The surface covered by this nanobody is mostly helical. It combines a hydrophobic patch of tryptophan, leucine and alanine side chains with several acidic and basic residues, and it extends onto a proline-rich loop near the C-terminus. The target is a guanylate cyclase domain-containing protein from unclassified Hyphomicrobiales, and the sequence shown may be just one domain of it.

Target sequence: MTVILSLDVVGYTKMLRADERGTLRAMGWIRRELGEPALARHRGKPIKIMGDGAIVEFESVHEAAVWAMDFQRAVRLADKRNNVGQPVVSRISIALADLIVAGDERYGEGLNFAVRLQEVSPPGGVCVSEAVWYNLRSDMRERFLDAGFFHVKNIEEPVRGYFWTIENDPPQVAKPGEAPAIPFPAKARLEPQG

Starting nanobody: EVQLQASGGGLVRPGGSLRLSCAASGFTFSIYIMMWVRQAPGKGLEWVSAIFLSGSGTSYADSVKGRFTISRDNAKNTLYLQMNSLKPEDTAVYYCAKFDFGSSGGGFDYWGQGTQVTVSS

Folding the sequences together gives this model.
């Protein structure tokens, strides 16, 4: 049983068509400046790196959640400097899985589950499975909102997800004159549907 | 133990310039995004600027864009803020901070002593 994080970039193919060199440069910069250094700090081990995403193994649900939150915030911060392209938006999921290790590849039902959960994750946010959420410390659980049940591709049973977004966990440093963020009511934010 | 110490503040007339420095220790400086934040009298903390690991990426609050330049020297574990065309609205205590929102429930590591910047006639 291990902690699996799945990440993809929203609209990656469209970004490549619009500006291939700029997109590849932005992805490389994000990986080197935001992804890899934070993985080292949180003991994340990449299992698979793709042009449009990554799959990462973590030792604990806490380390995975902290990495994911910091990554999403750092990407949002980086968008203010981007003069050459579309904002980079990613979806992140975290799940528990048993992995099958075969040489340089990892497989298993849990790995596929993490990838499918990522497909319902909020853009620019994080979705954790019910199992992950129950294993988070209480102060971390409070930062996630119950998103209800989702029908995901190739999984018969509905899957429960818990969502974190920057908007429902605003930073403690507020700009002068900025209105406080209005909390998402859990019911109004989510309608669990296939 | 993480230590962040800002210096270089002072009294300056409107239109003047100052250069702030921040000495960092107790963590691997080169692998963190670093930030400047400020607190004006009677107000909350305001984010000012951020700089990414290599120094190639920077971000600025709209209120300082074009006037302030953030930089870093990873060999010296030092963060800088060049402030030009200063305005009375820039009067504040300036702090440097380490980007670390997820691990501490969304807080900054800005608890070093700040440096006072006062812009007045």
């Amino acid at each position: 049983m291990t902690v699996i994080l799945s990440l993809d970039v929203v609209g990656y193919t469209k970004m490549l068509r619009a500006d291939e060199r700029g997109t590849l440069r932005a992805m490389g910069w994000i990986r080197r400046e935001l992804g890899e250094p934070a993985l080292a700090r949180h003991r994340g081990k990449p299992i698979k790196i793709m042009g449009d995403g990554a799959i990462v193994e973590f030792e604990s649900v806490h380390e995975a959640a902290v990495w994911a939150m910091d990554f999403q915030r750092a990407v949002r911060l980086a968008d203010k400097r981007n003069n050459v392209g579309q904002p980079v938006v990613s979806r992140i999921s975290i799940a528990l899985a048993d992995l099958i290790v075969a040489g340089d590849e990892r497989y298993g039902e849990g790995l596929n589950f993490a990838v499918r959960l990522q497909e319902v994750s909020p853009p620019g946010g994080v979705c954790v499975s019910e199992a992950v959420w129950y294993n988070l410390r209480s102060d971390m659980r409070e930062r996630f909102l119950d998103a209800g049940f989702f029908h995901v591709k190739n999984i018969e049973e509905p899957v429960r997800g818990y969502f974190w977004t920057i908007e429902n966990d605003p930073p403690q440093v507020a700009k002068p004159g900025e209105a406080p963020a209005i909390p998402f009511p859990a019911k109004a934010r989510l309608e669990p549907q296939g | 133990e993480v230590q962040l110490q800002a210096s270089g503040g002072g009294l300056v007339r409107p239109g003047g310039s100052l250069r702030l420095s921040c000495a960092a220790s107790g963590f691997t400086f080169s692998i963190y995004i670093m930030m400047w934040v400020r607190q004006a009298p009677g107000k909350g903390l305001e984010w000012v600027s951020a700089i990414f690991l290599s120094g190639s990426g920077t971000s600025y609050a709209d209120s300082v864009k074009g006037r302030f330049t953030i930089s870093r020297d990873n060999a010296k574990n030092t963060l800088y803020l060049q402030m030009n065309s200063l305005k009375p609205e820039d009067t504040a205590v300036y702090y440097c901070a380490k980007f670390d929102f997820g691990s501490s429930g969304g807080g900054f590591d800005y608890w070093g002593q700040g440096t006072q910047v006062t812009v007045s006639s």

All structures and binding effects here are computed estimates that only experiments could confirm. Residues are numbered sequentially along each chain, without an antibody numbering scheme.

At the start, the binder's CDR1 lies against target Arg41 and Ala74. CDR2 covers the hydrophobic patch and hydrogen-bonds to target Glu33, while CDR3 meets target Asp70, Arg73, Arg143 and the loop. Each mutant is compared with the reference, the best design so far, which is initially the starting nanobody.

## Mutant 1: S54A

The CDR2 substitution S54A comes out about even by the score and is not kept. Ser54 hydrogen-bonds to target Glu33 through both backbone and side chain. Alanine holds no steady contact, and the bond from binder Ser56 to target Trp29 also disappears, which suggests that these polar contacts contribute little overall.

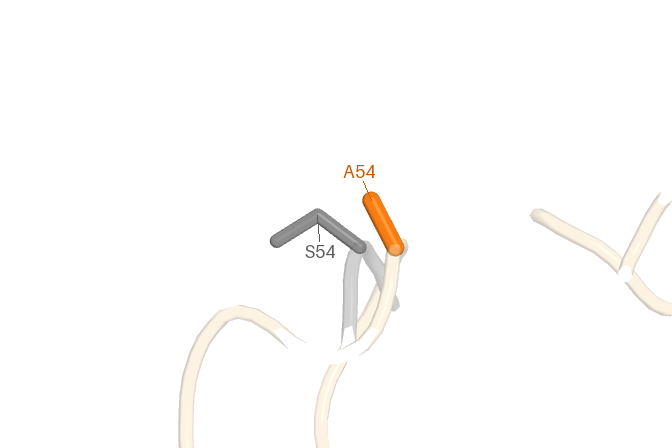
S54A, with no target residue near enough to draw; close-ups show the old side chain in gray, the new one in orange and target residues in blue. These views use one predicted model apiece and draw its polar contacts as dashes; a bond that most other predictions lack is treated as absent in the text.

## Mutant 2: F52V

F52V, also in CDR2, is expected to hurt. Phe52 nestles against target Trp29, Leu34, Leu77 and Ala78, bridging two helical stretches. With valine, the complex cannot be modelled reliably, so no new contacts can be read. Its short, branched side chain probably cannot span the patch.

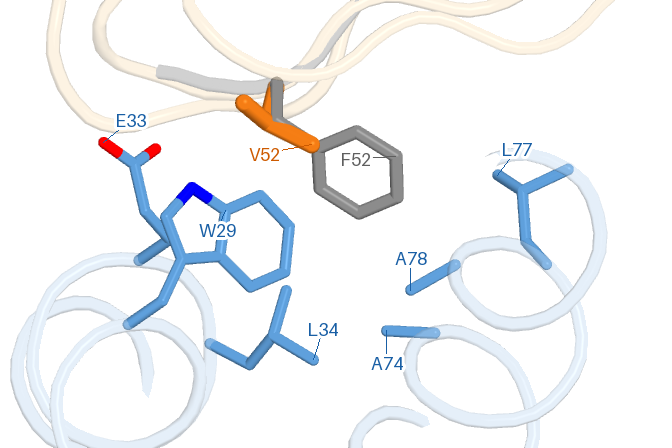
F52V overlaid on the reference pose, with target Trp29, Leu34, Leu77 and Ala78.

## Mutant 3: F52M

With F52M, the design is inferior by the score. Methionine is hydrophobic and reaches farther than valine, yet it too leaves the binder's placement uncertain. A flexible chain may be a poor substitute for the broad, rigid ring that lies between target Trp29 and Leu77.

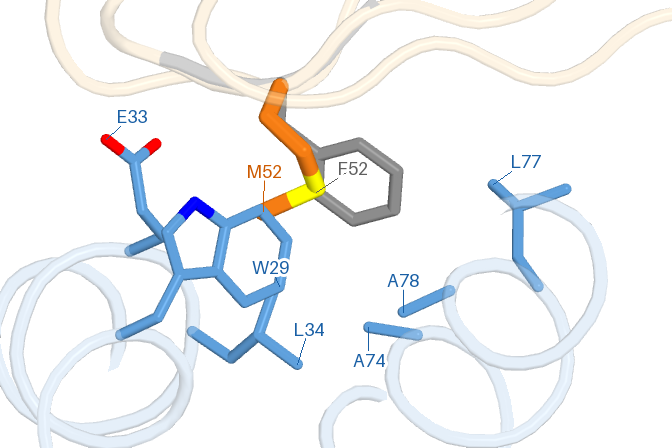
F52M overlaid on the reference pose, among target Trp29, Leu34, Leu77 and Ala78.

## Mutant 4: F52K

Placing lysine here, F52K, is expected to hurt as well. No dependable binding mode emerges. A likely cost, beyond losing the ring, is bringing a charged group toward target Leu34 and Leu77, which cannot replace the water it would shed.

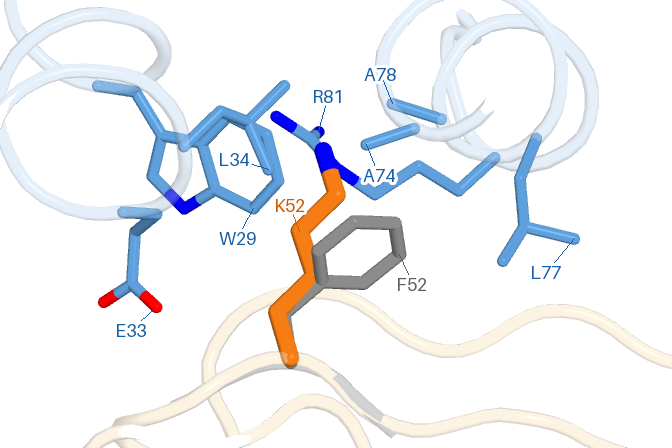
F52K overlaid on the reference pose, near target Trp29, Glu33, Leu34, Leu77 and Arg81.

## Mutant 5: A50W

A50W in CDR2 is inferior to the reference by the score. Ala50 rests its methyl group on target Leu77, which binder Trp47, Phe52 and Phe99 also touch. The mutant has no trustworthy pose, plausibly because an indole is too large for this crowded spot.

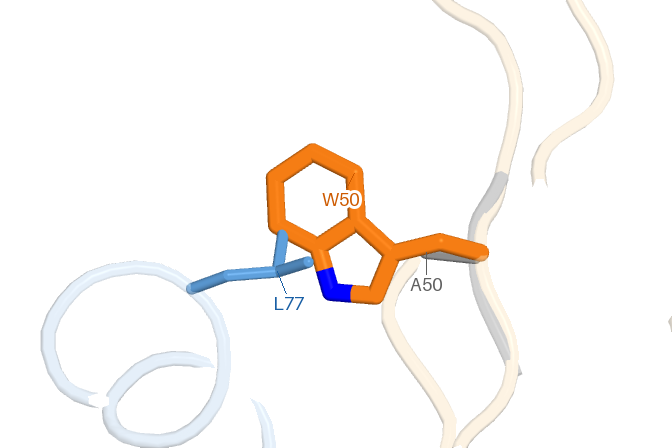
A50W overlaid on the reference pose, beside target Leu77.

## Mutant 6: L53Y

The CDR2 substitution L53Y is expected to hurt. Leu53 lies against target Glu33 and Pro37, and its backbone hydrogen-bonds to Glu33. Tyrosine's contacts are unresolved, but its longer, stiffer side chain may fit this helix surface less well.

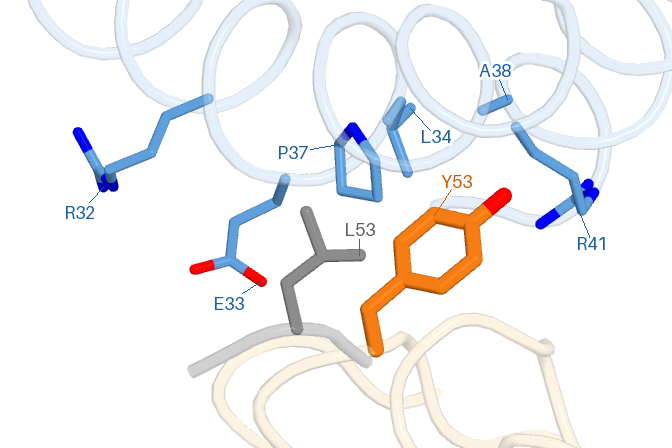
L53Y with target Glu33, Pro37, Arg41 and their neighbours.

## Mutant 7: D100K

D100K reverses a charge in CDR3 and is inferior by the score. Binder Asp100 sits close to target Asp70, so lysine might seem to turn repulsion into attraction. Instead the model loses its clear binding mode, a result the original contacts do not explain.

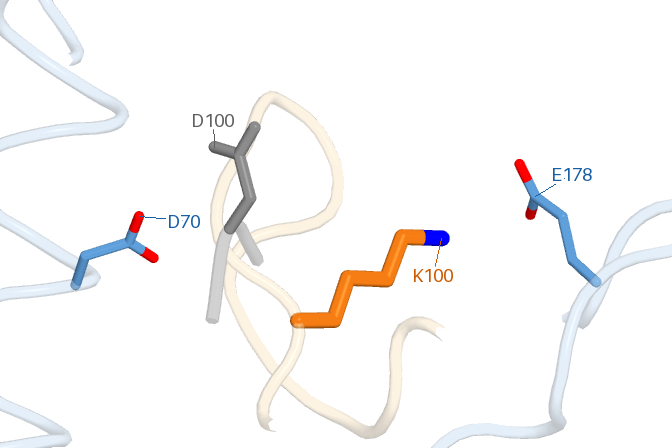
D100K with target Asp70 and Glu178.

## Mutant 8: I33L

Exchanging isomers in CDR1, I33L, is expected to hurt. Binder Ile33 touches target Ala74, whereas the leucine mutant cannot be placed with confidence. Since size and hydrophobicity hardly change, the position of the side-chain branch probably matters.

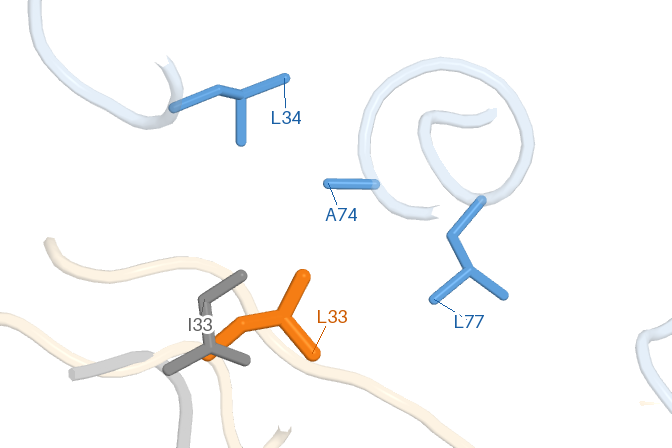
I33L with target Leu34, Ala74 and Leu77.

## Mutant 9: F52L

By the score, F52L is inferior. Leucine keeps much of phenylalanine's hydrophobic bulk, but no reliable arrangement replaces the ring's contacts with target Trp29, Leu34, Leu77 and Ala78. Together with valine and methionine, it suggests that this patch needs a particular shape as well as a nonpolar partner.

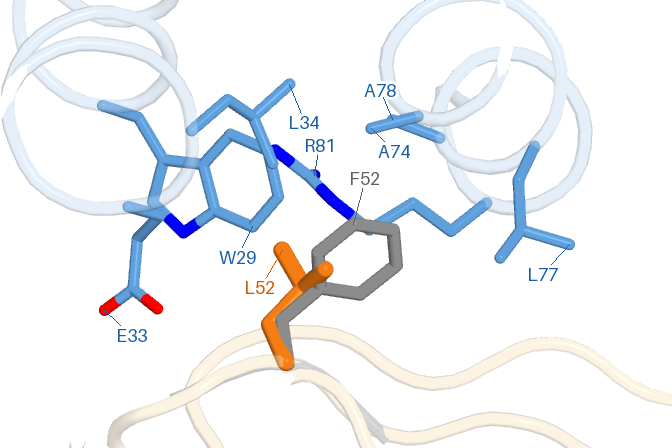
F52L overlaid on the reference pose, with target Trp29, Leu34, Leu77 and Ala78.

## Mutant 10: L53D

L53D is expected to hurt, so the starting nanobody remains the reference. The mutant's pose is uncertain, but aspartate would give up leucine's nonpolar contact with target Pro37 and bring a negative charge near Glu33. As tyrosine also loses ground, a medium aliphatic side chain seems to suit this position.

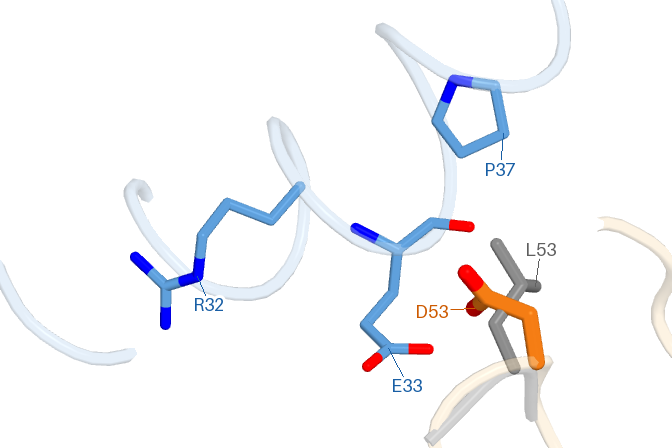
L53D overlaid on the reference pose, beside target Arg32, Glu33 and Pro37.

## Mutant 11: I31K

I31K in CDR1 is superior by the score and becomes the reference. Ile31 leans on target Arg41 and hydrogen-bonds to it through the backbone, while Lys31 keeps only the backbone bond. No new contact explains the gain. Lysine may simply be more comfortable in a partly solvated position, even near an arginine.

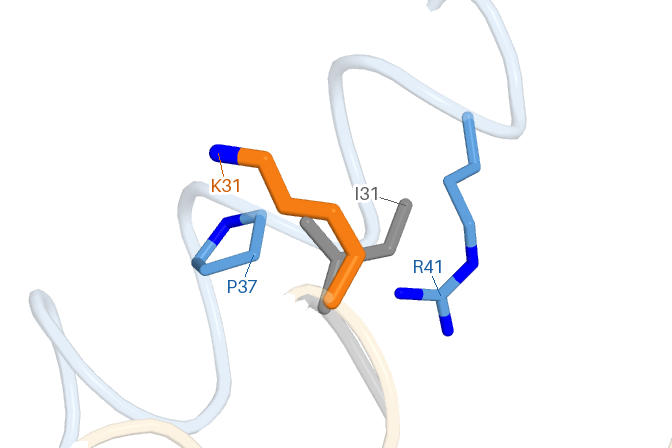
I31K with target Pro37 and Arg41, the earlier binder overlaid on the new pose.

## Mutant 12: A50V

Added to I31K, A50V is expected to hurt badly. The contact between Ala50 and target Leu77 gives way to a complex with no well-defined pose. Valine adds only two methyl groups, so this result and the tryptophan mutant both suggest very little spare room.

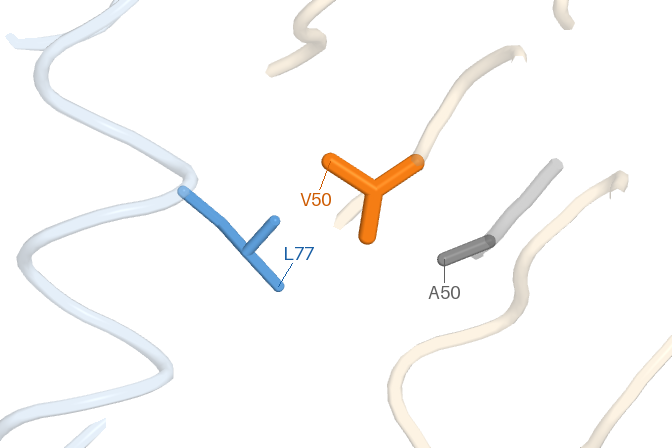
A50V beside target Leu77.

## Mutant 13: D109M

The CDR3 mutant D109M is inferior by the score. Asp109 only grazes target Ala174, while methionine settles against target Ile182 and the binder shifts. Binder Phe101 gains contacts with target Arg41 and Asp70, the backbone of binder Ser104 bonds to target Arg143, and binder Asp100 moves away from Asp70. However, binder Phe99 lets go of target Ala74 and Leu77, and that loss of central packing may outweigh all the gains.

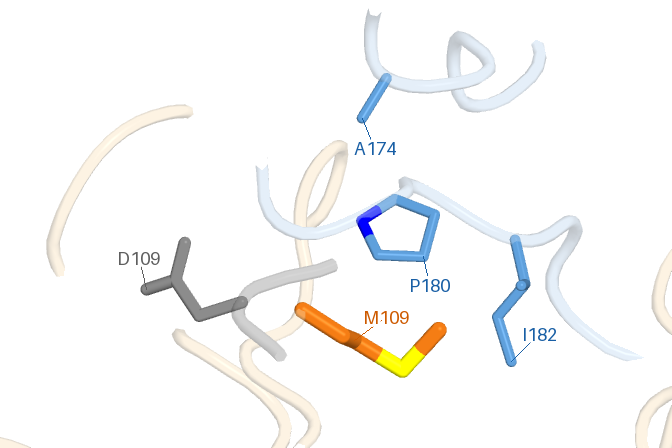
D109M with target Ala174, Pro180 and Ile182.

## Mutant 14: S59L

S59L in CDR2 is far inferior by the score. In the current reference, Ser59 hydrogen-bonds to the backbone of target Leu77. Leucine's side chain cannot make that bond, and its branched bulk may crowd the site, although without a credible pose the cause stays uncertain.

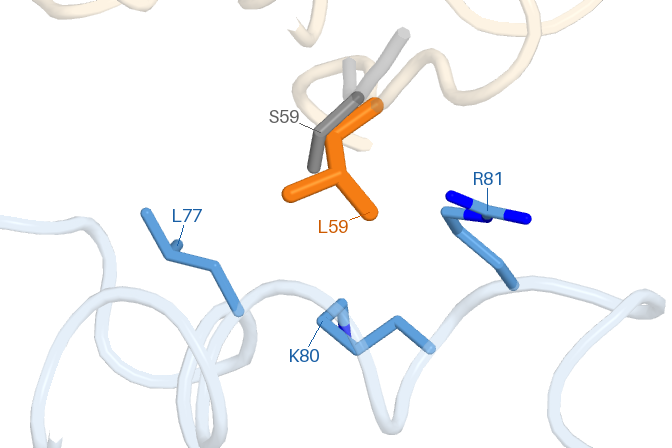
S59L with target Leu77, Lys80 and Arg81.

## Mutant 15: S59K

S59K is expected to help, and it joins I31K in the reference. Lys59 trades serine's hydrogen bond for packing against target Leu77, so losing that bond is unlikely to explain the leucine result alone. Lysine's slender, unbranched chain can probably lie along the target while keeping its charge near water.

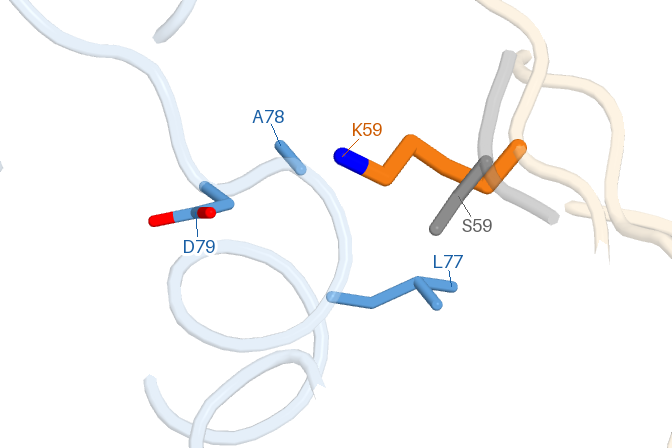
S59K with target Leu77, Ala78 and Asp79.

## Mutant 16: F52N

On this new reference, F52N is expected to hurt severely. Phe52 still covers target Trp29, Leu34, Leu77 and Ala78, and the asparagine mutant finds no convincing fit. A small polar amide presumably offers neither the area nor the hydrophobicity that this patch needs.

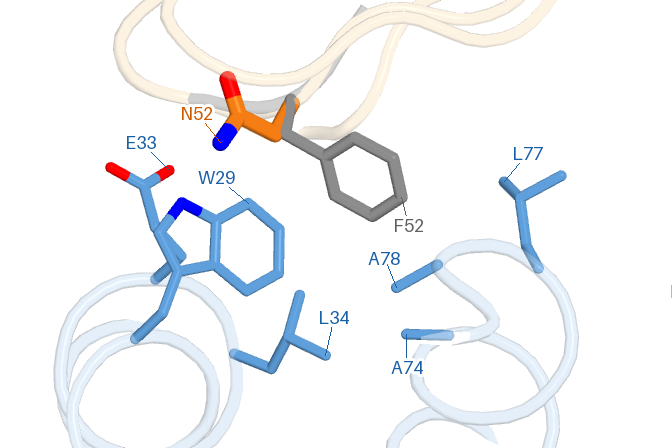
F52N overlaid on the reference pose, among target Trp29, Leu34, Leu77 and Ala78.

## Mutant 17: T58N

The CDR2 substitution T58N is superior by the score and is carried forward. Neither threonine nor asparagine has a lasting contact with the target, and a hydrogen bond that binder Ser56 makes to target Glu33 in the reference is lost. The contacts do not account for the gain, though an effect on loop conformation is possible.

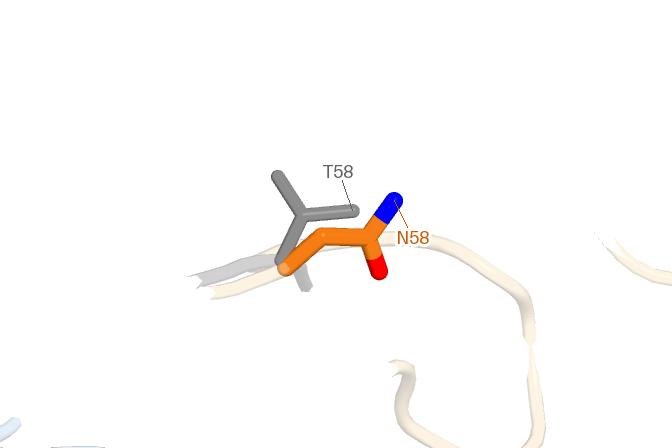
T58N, with no target residue close enough to be drawn.

## Mutant 18: D100A

Removing a CDR3 charge with D100A is expected to hurt, and the reference stands. Alanine only brushes target Asp70, ending the like-charge pairing, but the binder shifts. Its Ser104 gains a backbone bond to target Arg143, while its Phe101 loses one to Asp70. Binder Lys59 also loses its packing on target Leu77 and the hydrogen bond it makes by now to the Ala78 backbone. Since lysine is also unfavorable at position 100, aspartate may help to hold CDR3 in shape.

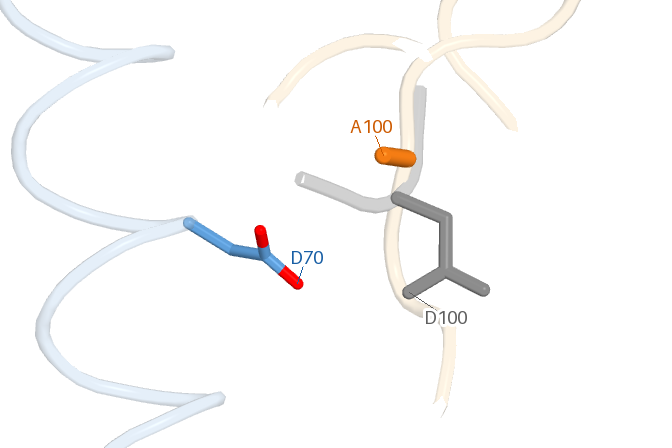
D100A beside target Asp70.

## The resulting design

The best design carries I31K, T58N and S59K. It is far superior to the starting nanobody by the score, and its interface is predicted with moderate confidence.

Final nanobody: EVQLQASGGGLVRPGGSLRLSCAASGFTFSKYIMMWVRQAPGKGLEWVSAIFLSGSGNKYADSVKGRFTISRDNAKNTLYLQMNSLKPEDTAVYYCAKFDFGSSGGGFDYWGQGTQVTVSS

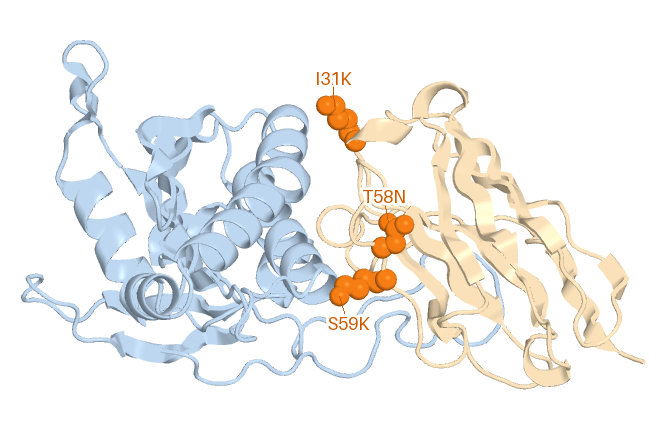
The whole final complex, with the target in pale blue, the binder in pale orange and the side chains of I31K, T58N and S59K as orange spheres.

The predictions favor a binder built around target Leu77 and the adjoining hydrophobic patch. On the binder, that means an aromatic Phe52, a small Ala50, an aliphatic Leu53 and a beta-branched Ile33, although the last is not among the final model's contacts. Binder Trp47, Phe99 and Phe101, none of them varied, add aromatic packing that reaches target Phe184. Backbone hydrogen bonds tie CDR1 to target Arg41, CDR2 to Glu33, and CDR3 to Asp70 and Arg143.

The predicted gains lie around this core, with lysine at binder positions 31 and 59 and asparagine at 58, while position 54 accepts serine or alanine. The models disfavor replacing the ring at 52, enlarging 50, putting tyrosine or aspartate at 53, and placing leucine at 59 or methionine at 109. They also favor keeping binder Asp100, despite the like charge beside it on the target.